# Side-chain swaps in a minibinder against a LytTR-type domain

The target was an HTH LytTR-type domain-containing protein from a Bacteroidota bacterium.

Target sequence: MTPQPNYFGNLAPKFNNSLRSSNFSDSRNPMGGLKNYVVLKSFKEGAVVIPYDRIVRIEAAKSYSMFYFADGQRFFSSHNLSYHTKQLDNRFFQRIHKSHIINLTQVKEVLNDKVKKVILQDGSLIEVSRRKASGFLRMFRLLSASLA

Starting binder: EESESESEVSEEERKEELAQLERLYKKLLARAKKIGNKRAEEIVEEIFREVIKGGEFGQMAELLLHVLDVKDENFEEKLEDLKDAIKIFRKSQ

All structures and binding effects were computed by prediction, and none was measured.

(1) The first mutant carried the binder swaps E1F/L82M. Loop residue E1 had no stable target contact, while L82 in helix 5 lay against target Y64. Predicted binding was weaker than for the starting binder, which remained the current lead. F1 made no stable contact and M82 still met Y64 in a shifted pose, so the contacts did not explain the loss.

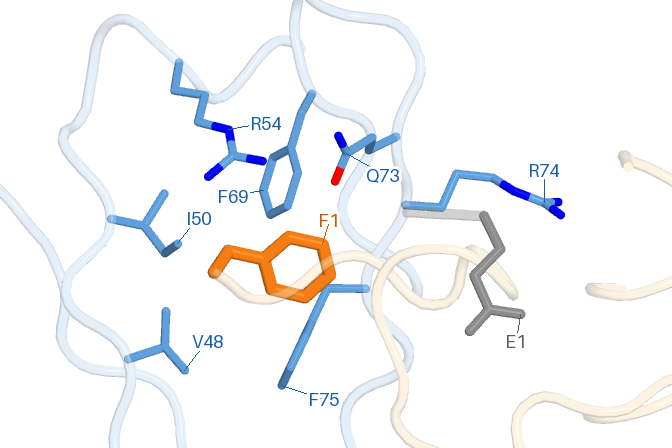
E1F near target V48, I50 and F75, with the old side chain gray, the new one orange and target residues blue. Only one of the repeated predictions is pictured each time, with dashes for its possible hydrogen bonds; some don't hold up in repeat predictions, and the text doesn't count them.

(2) Q59L/H66D altered helix 4, where Q59 touched target F75 and hydrogen-bonded to the F76 backbone, and H66 bonded to target S78. The predicted effect was negative. L59 met target F76 and D66 bonded to target Y64, but the binder shifted and lost bonds to target S42, S63 and S78. Those losses may have outweighed the gains.

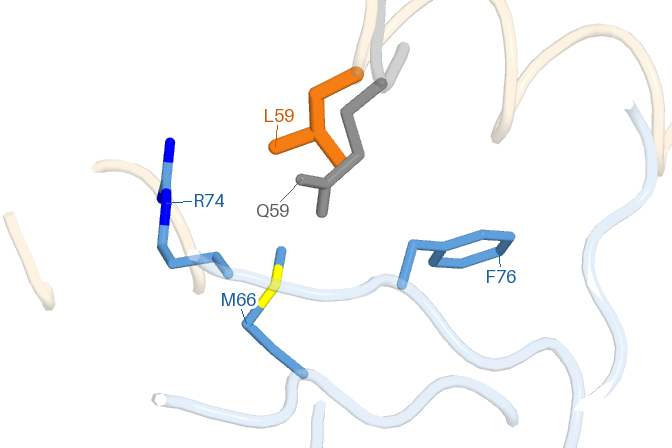
Q59L with target M66, R74 and F76.

(3) E56I/K78M replaced a loop residue without stable contacts and a helix 5 lysine that bonded to target S63 and touched Y64. Predicted binding weakened. In a shifted pose, M78 kept the Y64 contact but lacked the amine for the S63 bond, a plausible cost.

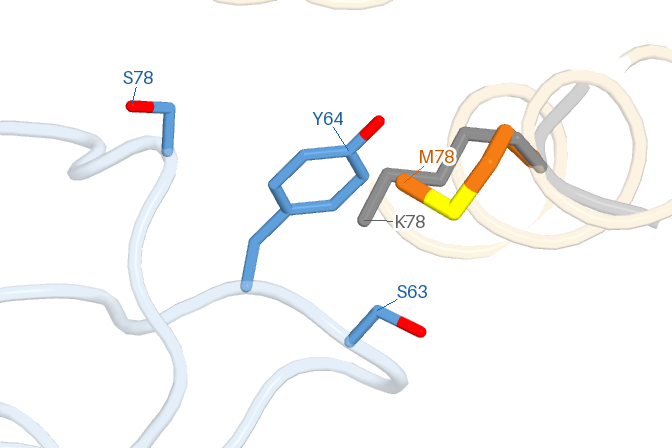
K78M with target S63, Y64 and S78.

(4) R14V/D81E changed a noncontacting helix 2 residue and a helix 5 aspartate that lay against target K62 and Y64 and bonded to S63. The predicted effect was negative. E81 retained only the hydrogen bond and the binder moved, suggesting that the longer acid fitted less well.

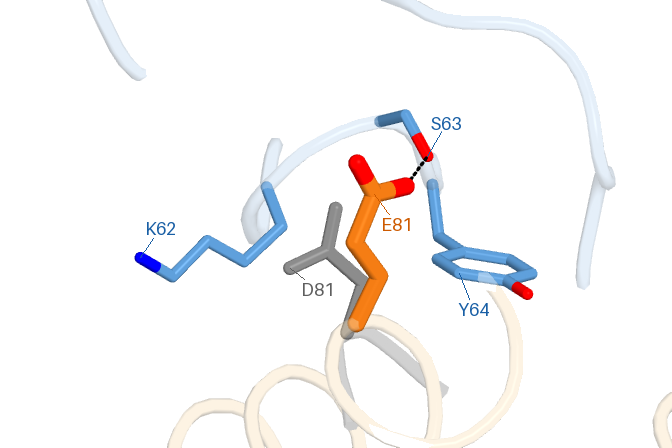
D81E with target K62, S63 and Y64.

(5) D81I/F89L replaced that aspartate along with F89, which covered target E59, A60, A61, S65, M66 and F76 from helix 5. Predicted binding was much weaker, and the binder could not be placed reliably. Losing a polar contact and a broad aromatic surface together was the likely cause.

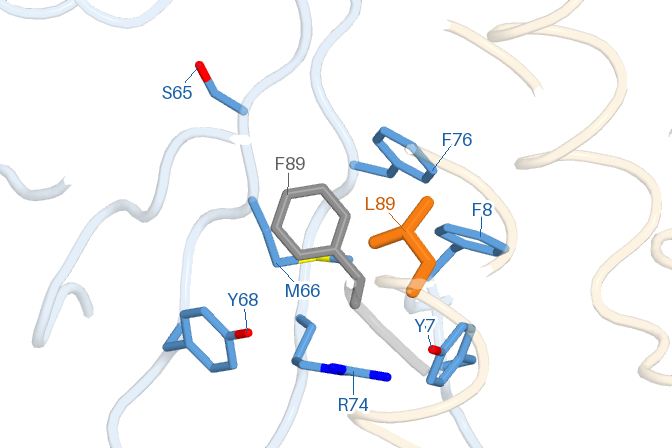
F89L with target S65, M66, Y68 and F76.

(6) E56D/F89V shortened the noncontacting loop acid and exchanged the same ring for valine. This mutant had weaker predicted binding. D56 found no stable partner, and V89 packed against only target M66 and F76, keeping a backbone bond to R74. Valine was probably too small to cover the patch.

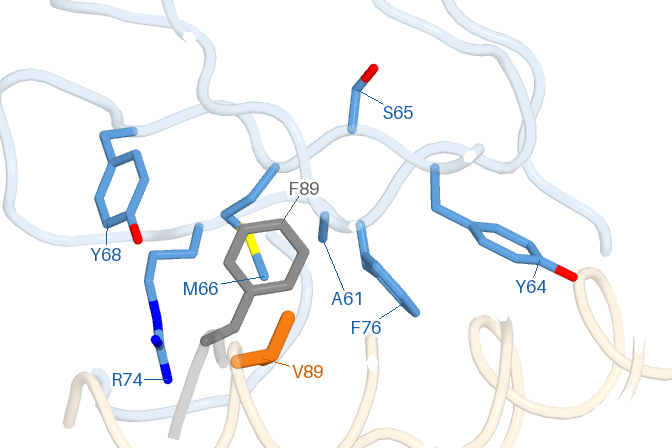
F89V with target A61, M66 and F76.

(7) G55N/F89V paired that valine swap with a change at a loop glycine that had no stable target contact. The predicted effect was strongly negative, with no dependable binding arrangement. Comparison with mutant 6 suggested that losing glycine's flexibility added to the damage, or that D56 had softened it there.

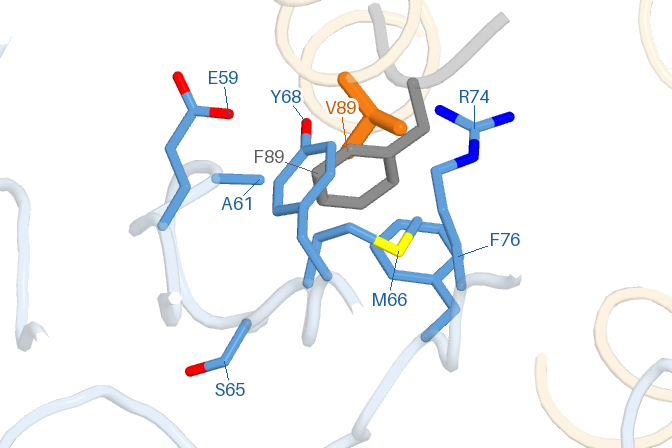
F89V with target E59, A61 and M66.

(8) E56D/Q59S shortened both the loop acid and the glutamine that touched target F75 and bonded to the F76 backbone. Predicted binding was stronger, and this mutant became the current lead. Neither new residue held a stable contact, although binder K78 gained a backbone bond to target Y64 and binder E62 lost its bond to target S42. The contacts offered no clear explanation.

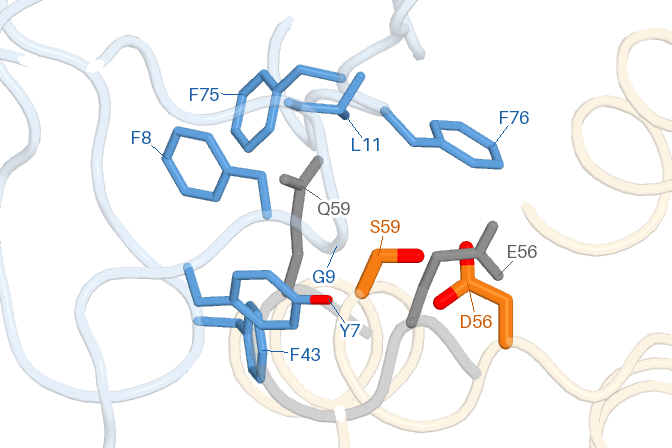
E56D/Q59S with target F43, F75 and F76.

(9) E2S/L63A changed a noncontacting helix 1 residue and a helix 4 leucine resting on target Y64, F76, S77 and S78. The predicted effect was positive, and both swaps joined the current lead. A63 touched only target F76, and the binder resettled: D56 formed a salt bridge with target R74, and E62 bonded to target S42 and the K44 backbone. Two bonds to target S63 and a salt bridge from binder E17 to target K44 were lost. The smaller side chain may have let helix 4 seat better.

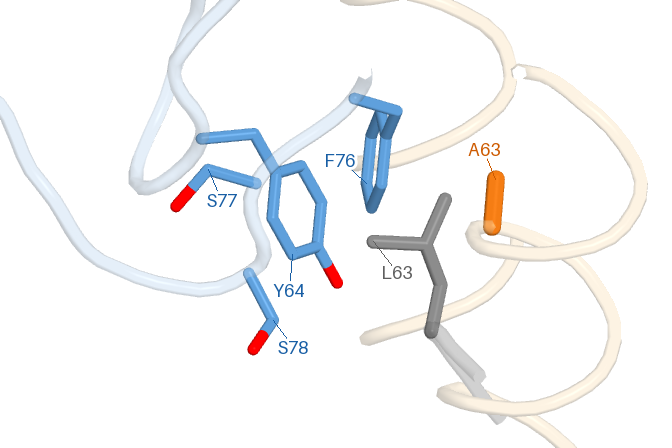
L63A with target Y64, F76, S77 and S78.

(10) D84E/F89E lengthened a helix 5 acid touching target K62 and replaced the ring lying over target A61 and M66. Predicted binding was far weaker, and no reliable complex emerged. A carboxylate probably suited that largely nonpolar patch poorly, especially beside target E59.

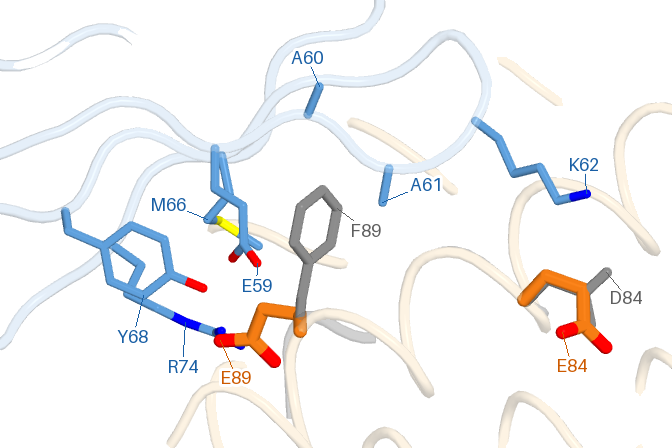
D84E/F89E with target E59, A61, K62 and M66.

(11) D56S/E62R replaced the acid paired with target R74 and the helix 4 glutamate bonded to the target's S42–K44 loop. The predicted effect was strongly negative. The pose changed, with S56 only grazing target Y7 and R62 lying against target K41, S42 and F43 without hydrogen bonds. Both acids had probably helped to anchor the binder.

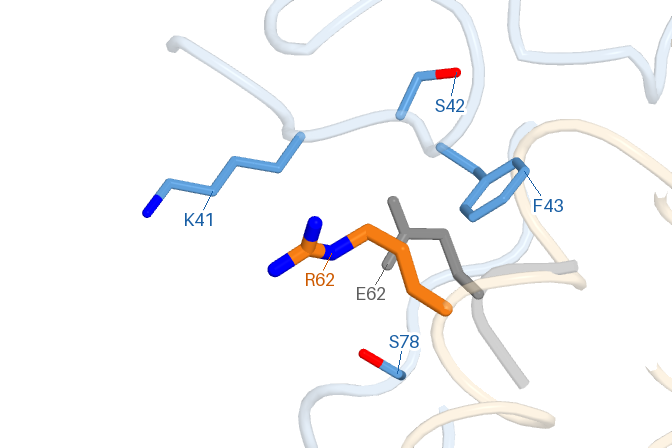
E62R with target K41, S42 and F43.

(12) D56N/K78Q neutralized the partner of target R74 and a lysine that now only brushed target S63 and Y64. Predicted binding weakened sharply. Q78 bonded to Y64, but the salt bridge disappeared and binder E62 lost bonds to target S42 and K44 as the pose shifted. As in mutant 11, the charge at position 56 appeared to matter, though neither mutant isolated it.

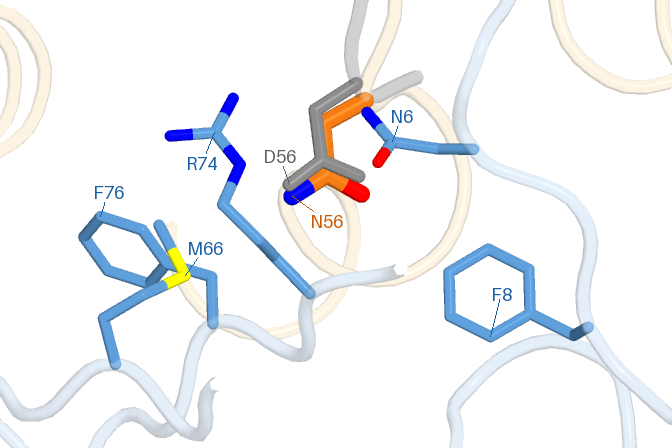
D56N with target M66, R74 and F76.

(13) E62I/F89M exchanged the glutamate holding the target's S42–K44 loop and the ring covering target A61 and M66. Much weaker predicted binding followed, with the binder's position uncertain. Isoleucine's side chain cannot accept hydrogen bonds and methionine lacks a flat ring, so both sites probably suffered.

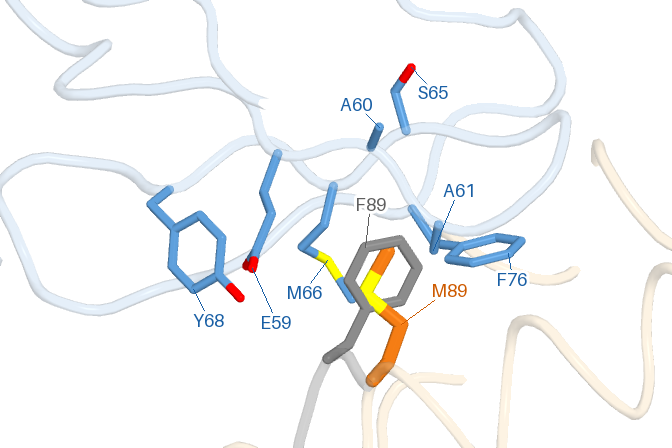
F89M with target E59, A61, M66 and F76.

(14) H66E/F89E put acids in place of the same ring and of H66, which touched target F43 and S78 and bonded to Y64. The predicted effect was large and negative, leaving no trustworthy pose. The swap shared with mutant 10 again implicated charge at position 89, although H66E may have contributed.

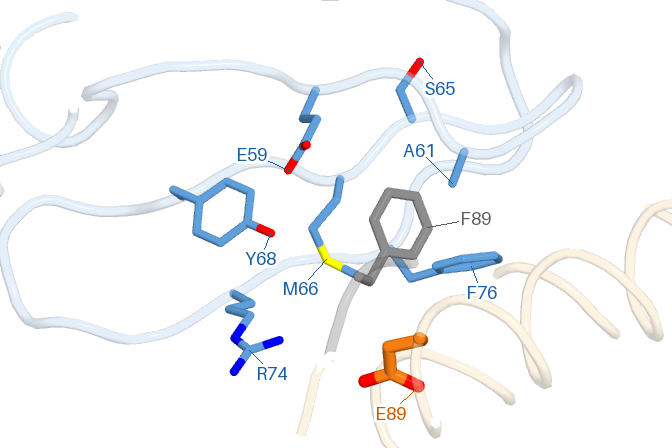
F89E with target E59, S65, M66 and F76.

(15) A61Q/E62W enlarged two helix 4 neighbors, one grazing target K44 and the other bonded to the surrounding loop. Predicted binding was weaker. Both new residues met target F43, but W62 made no hydrogen bonds, and the shifted binder lost its salt bridge to target R74. Added bulk apparently could not replace those polar contacts.

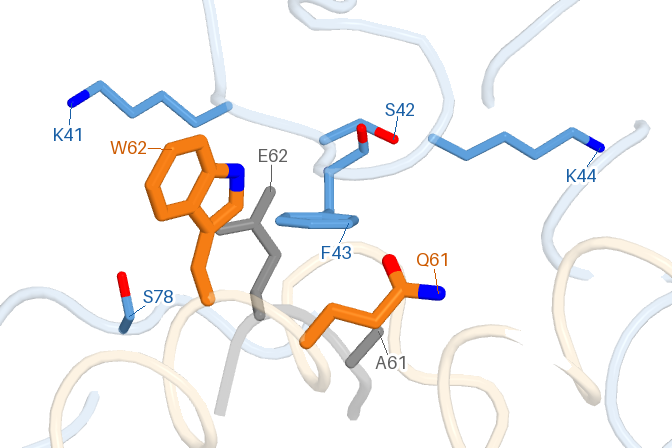
A61Q/E62W with target K41, S42, F43 and K44.

(16) A85E/I88L altered two helix 5 residues resting on target A61, with A85 also touching target Y64. The predicted effect was strongly negative, and the complex could not be modelled with confidence. Glutamate may have been too large and polar for the alanine's space, though I88L was not tested separately.

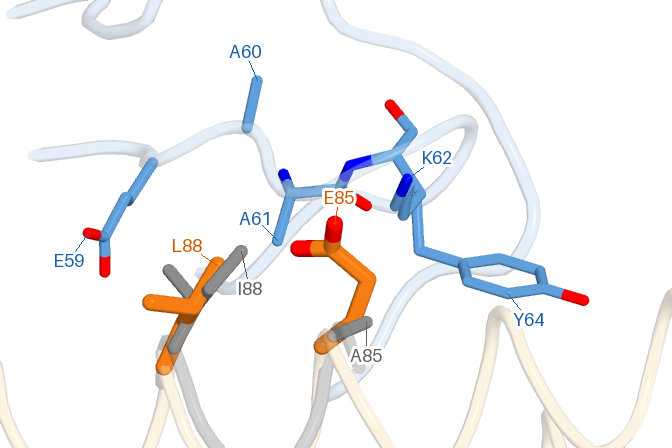
A85E/I88L with target A61, K62 and Y64.

(17) E1F/S59L changed the noncontacting first residue and a serine that by then bonded to the target F76 backbone. Predicted binding strengthened, making this mutant the current lead. L59 nestled against target M66, R74, F75 and F76, while binder K78 and D81 regained their bonds to target S63. Since F1 made no stable contact, leucine's nonpolar packing was the likelier cause. In mutant 2, alongside H66D and before the later swaps, L59 had reached only F76.

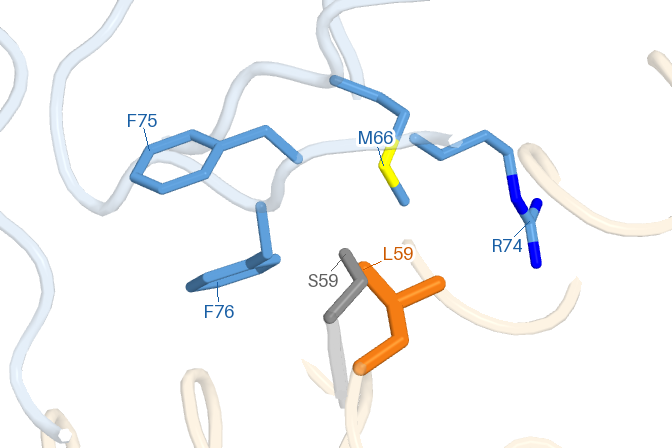
S59L with target M66, R74, F75 and F76.

(18) E4Y/I88E replaced a noncontacting helix 1 residue and the isoleucine on target A61. Predicted binding was far weaker. Y4 found no stable partner and E88 still touched A61, but the binder shifted and its E62 lost hold of target K44 and F76. Placing a charge against a nonpolar methyl group may have unsettled the interface.

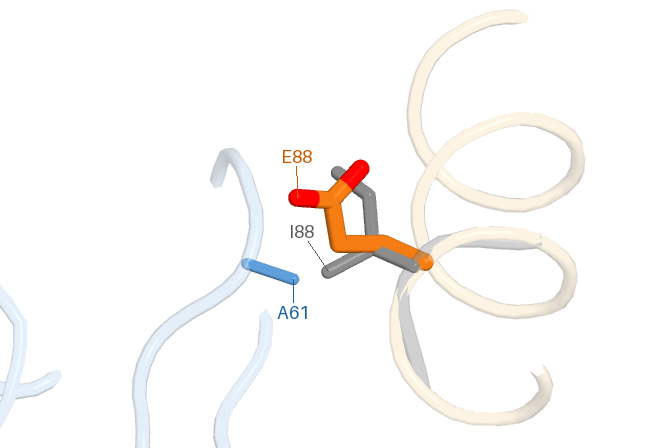
I88E with target A61.

The best design was mutant 17, which carried E1F/E2S/E56D/Q59L/L63A relative to the start. Its predicted binding was much stronger than the starting binder's, and its interface was modelled with confidence.

Final binder: FSSESESEVSEEERKEELAQLERLYKKLLARAKKIGNKRAEEIVEEIFREVIKGGDFGLMAEALLHVLDVKDENFEEKLEDLKDAIKIFRKSQ

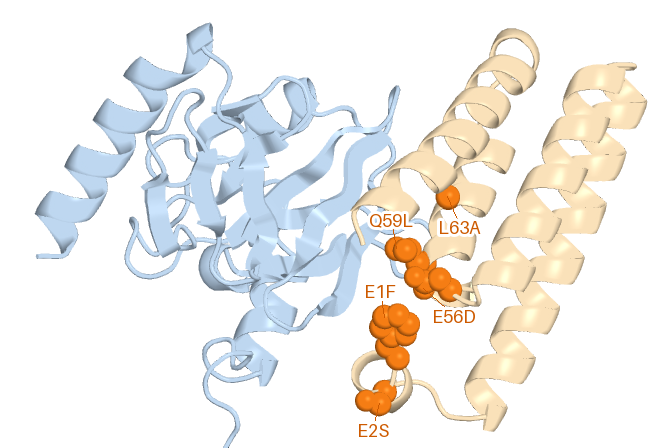
The final complex, with the target pale blue, the binder pale orange and side chains differing from the start as orange spheres.

In and near binder helix 4, the predictions favored an acid at 56 facing target R74, leucine at 59 against target M66, F75 and F76, and a small residue at 63. They also favored glutamate at 62, bonding to the target's S42–K44 loop, and histidine at 66 beside target F43 and Y64.

In binder helix 5, they favored keeping K78 and D81 as hydrogen-bond partners for target S63, L82 on target Y64, small A85 and nonpolar I88 on target A61, and the F89 ring across the target's strands. Every mutant that replaced F89 or E62 had weaker predicted binding, as did those that neutralized D56 or placed an acid at 85 or 88, so these were the changes to avoid. Because the swaps came in pairs, each single-position preference remained an inference.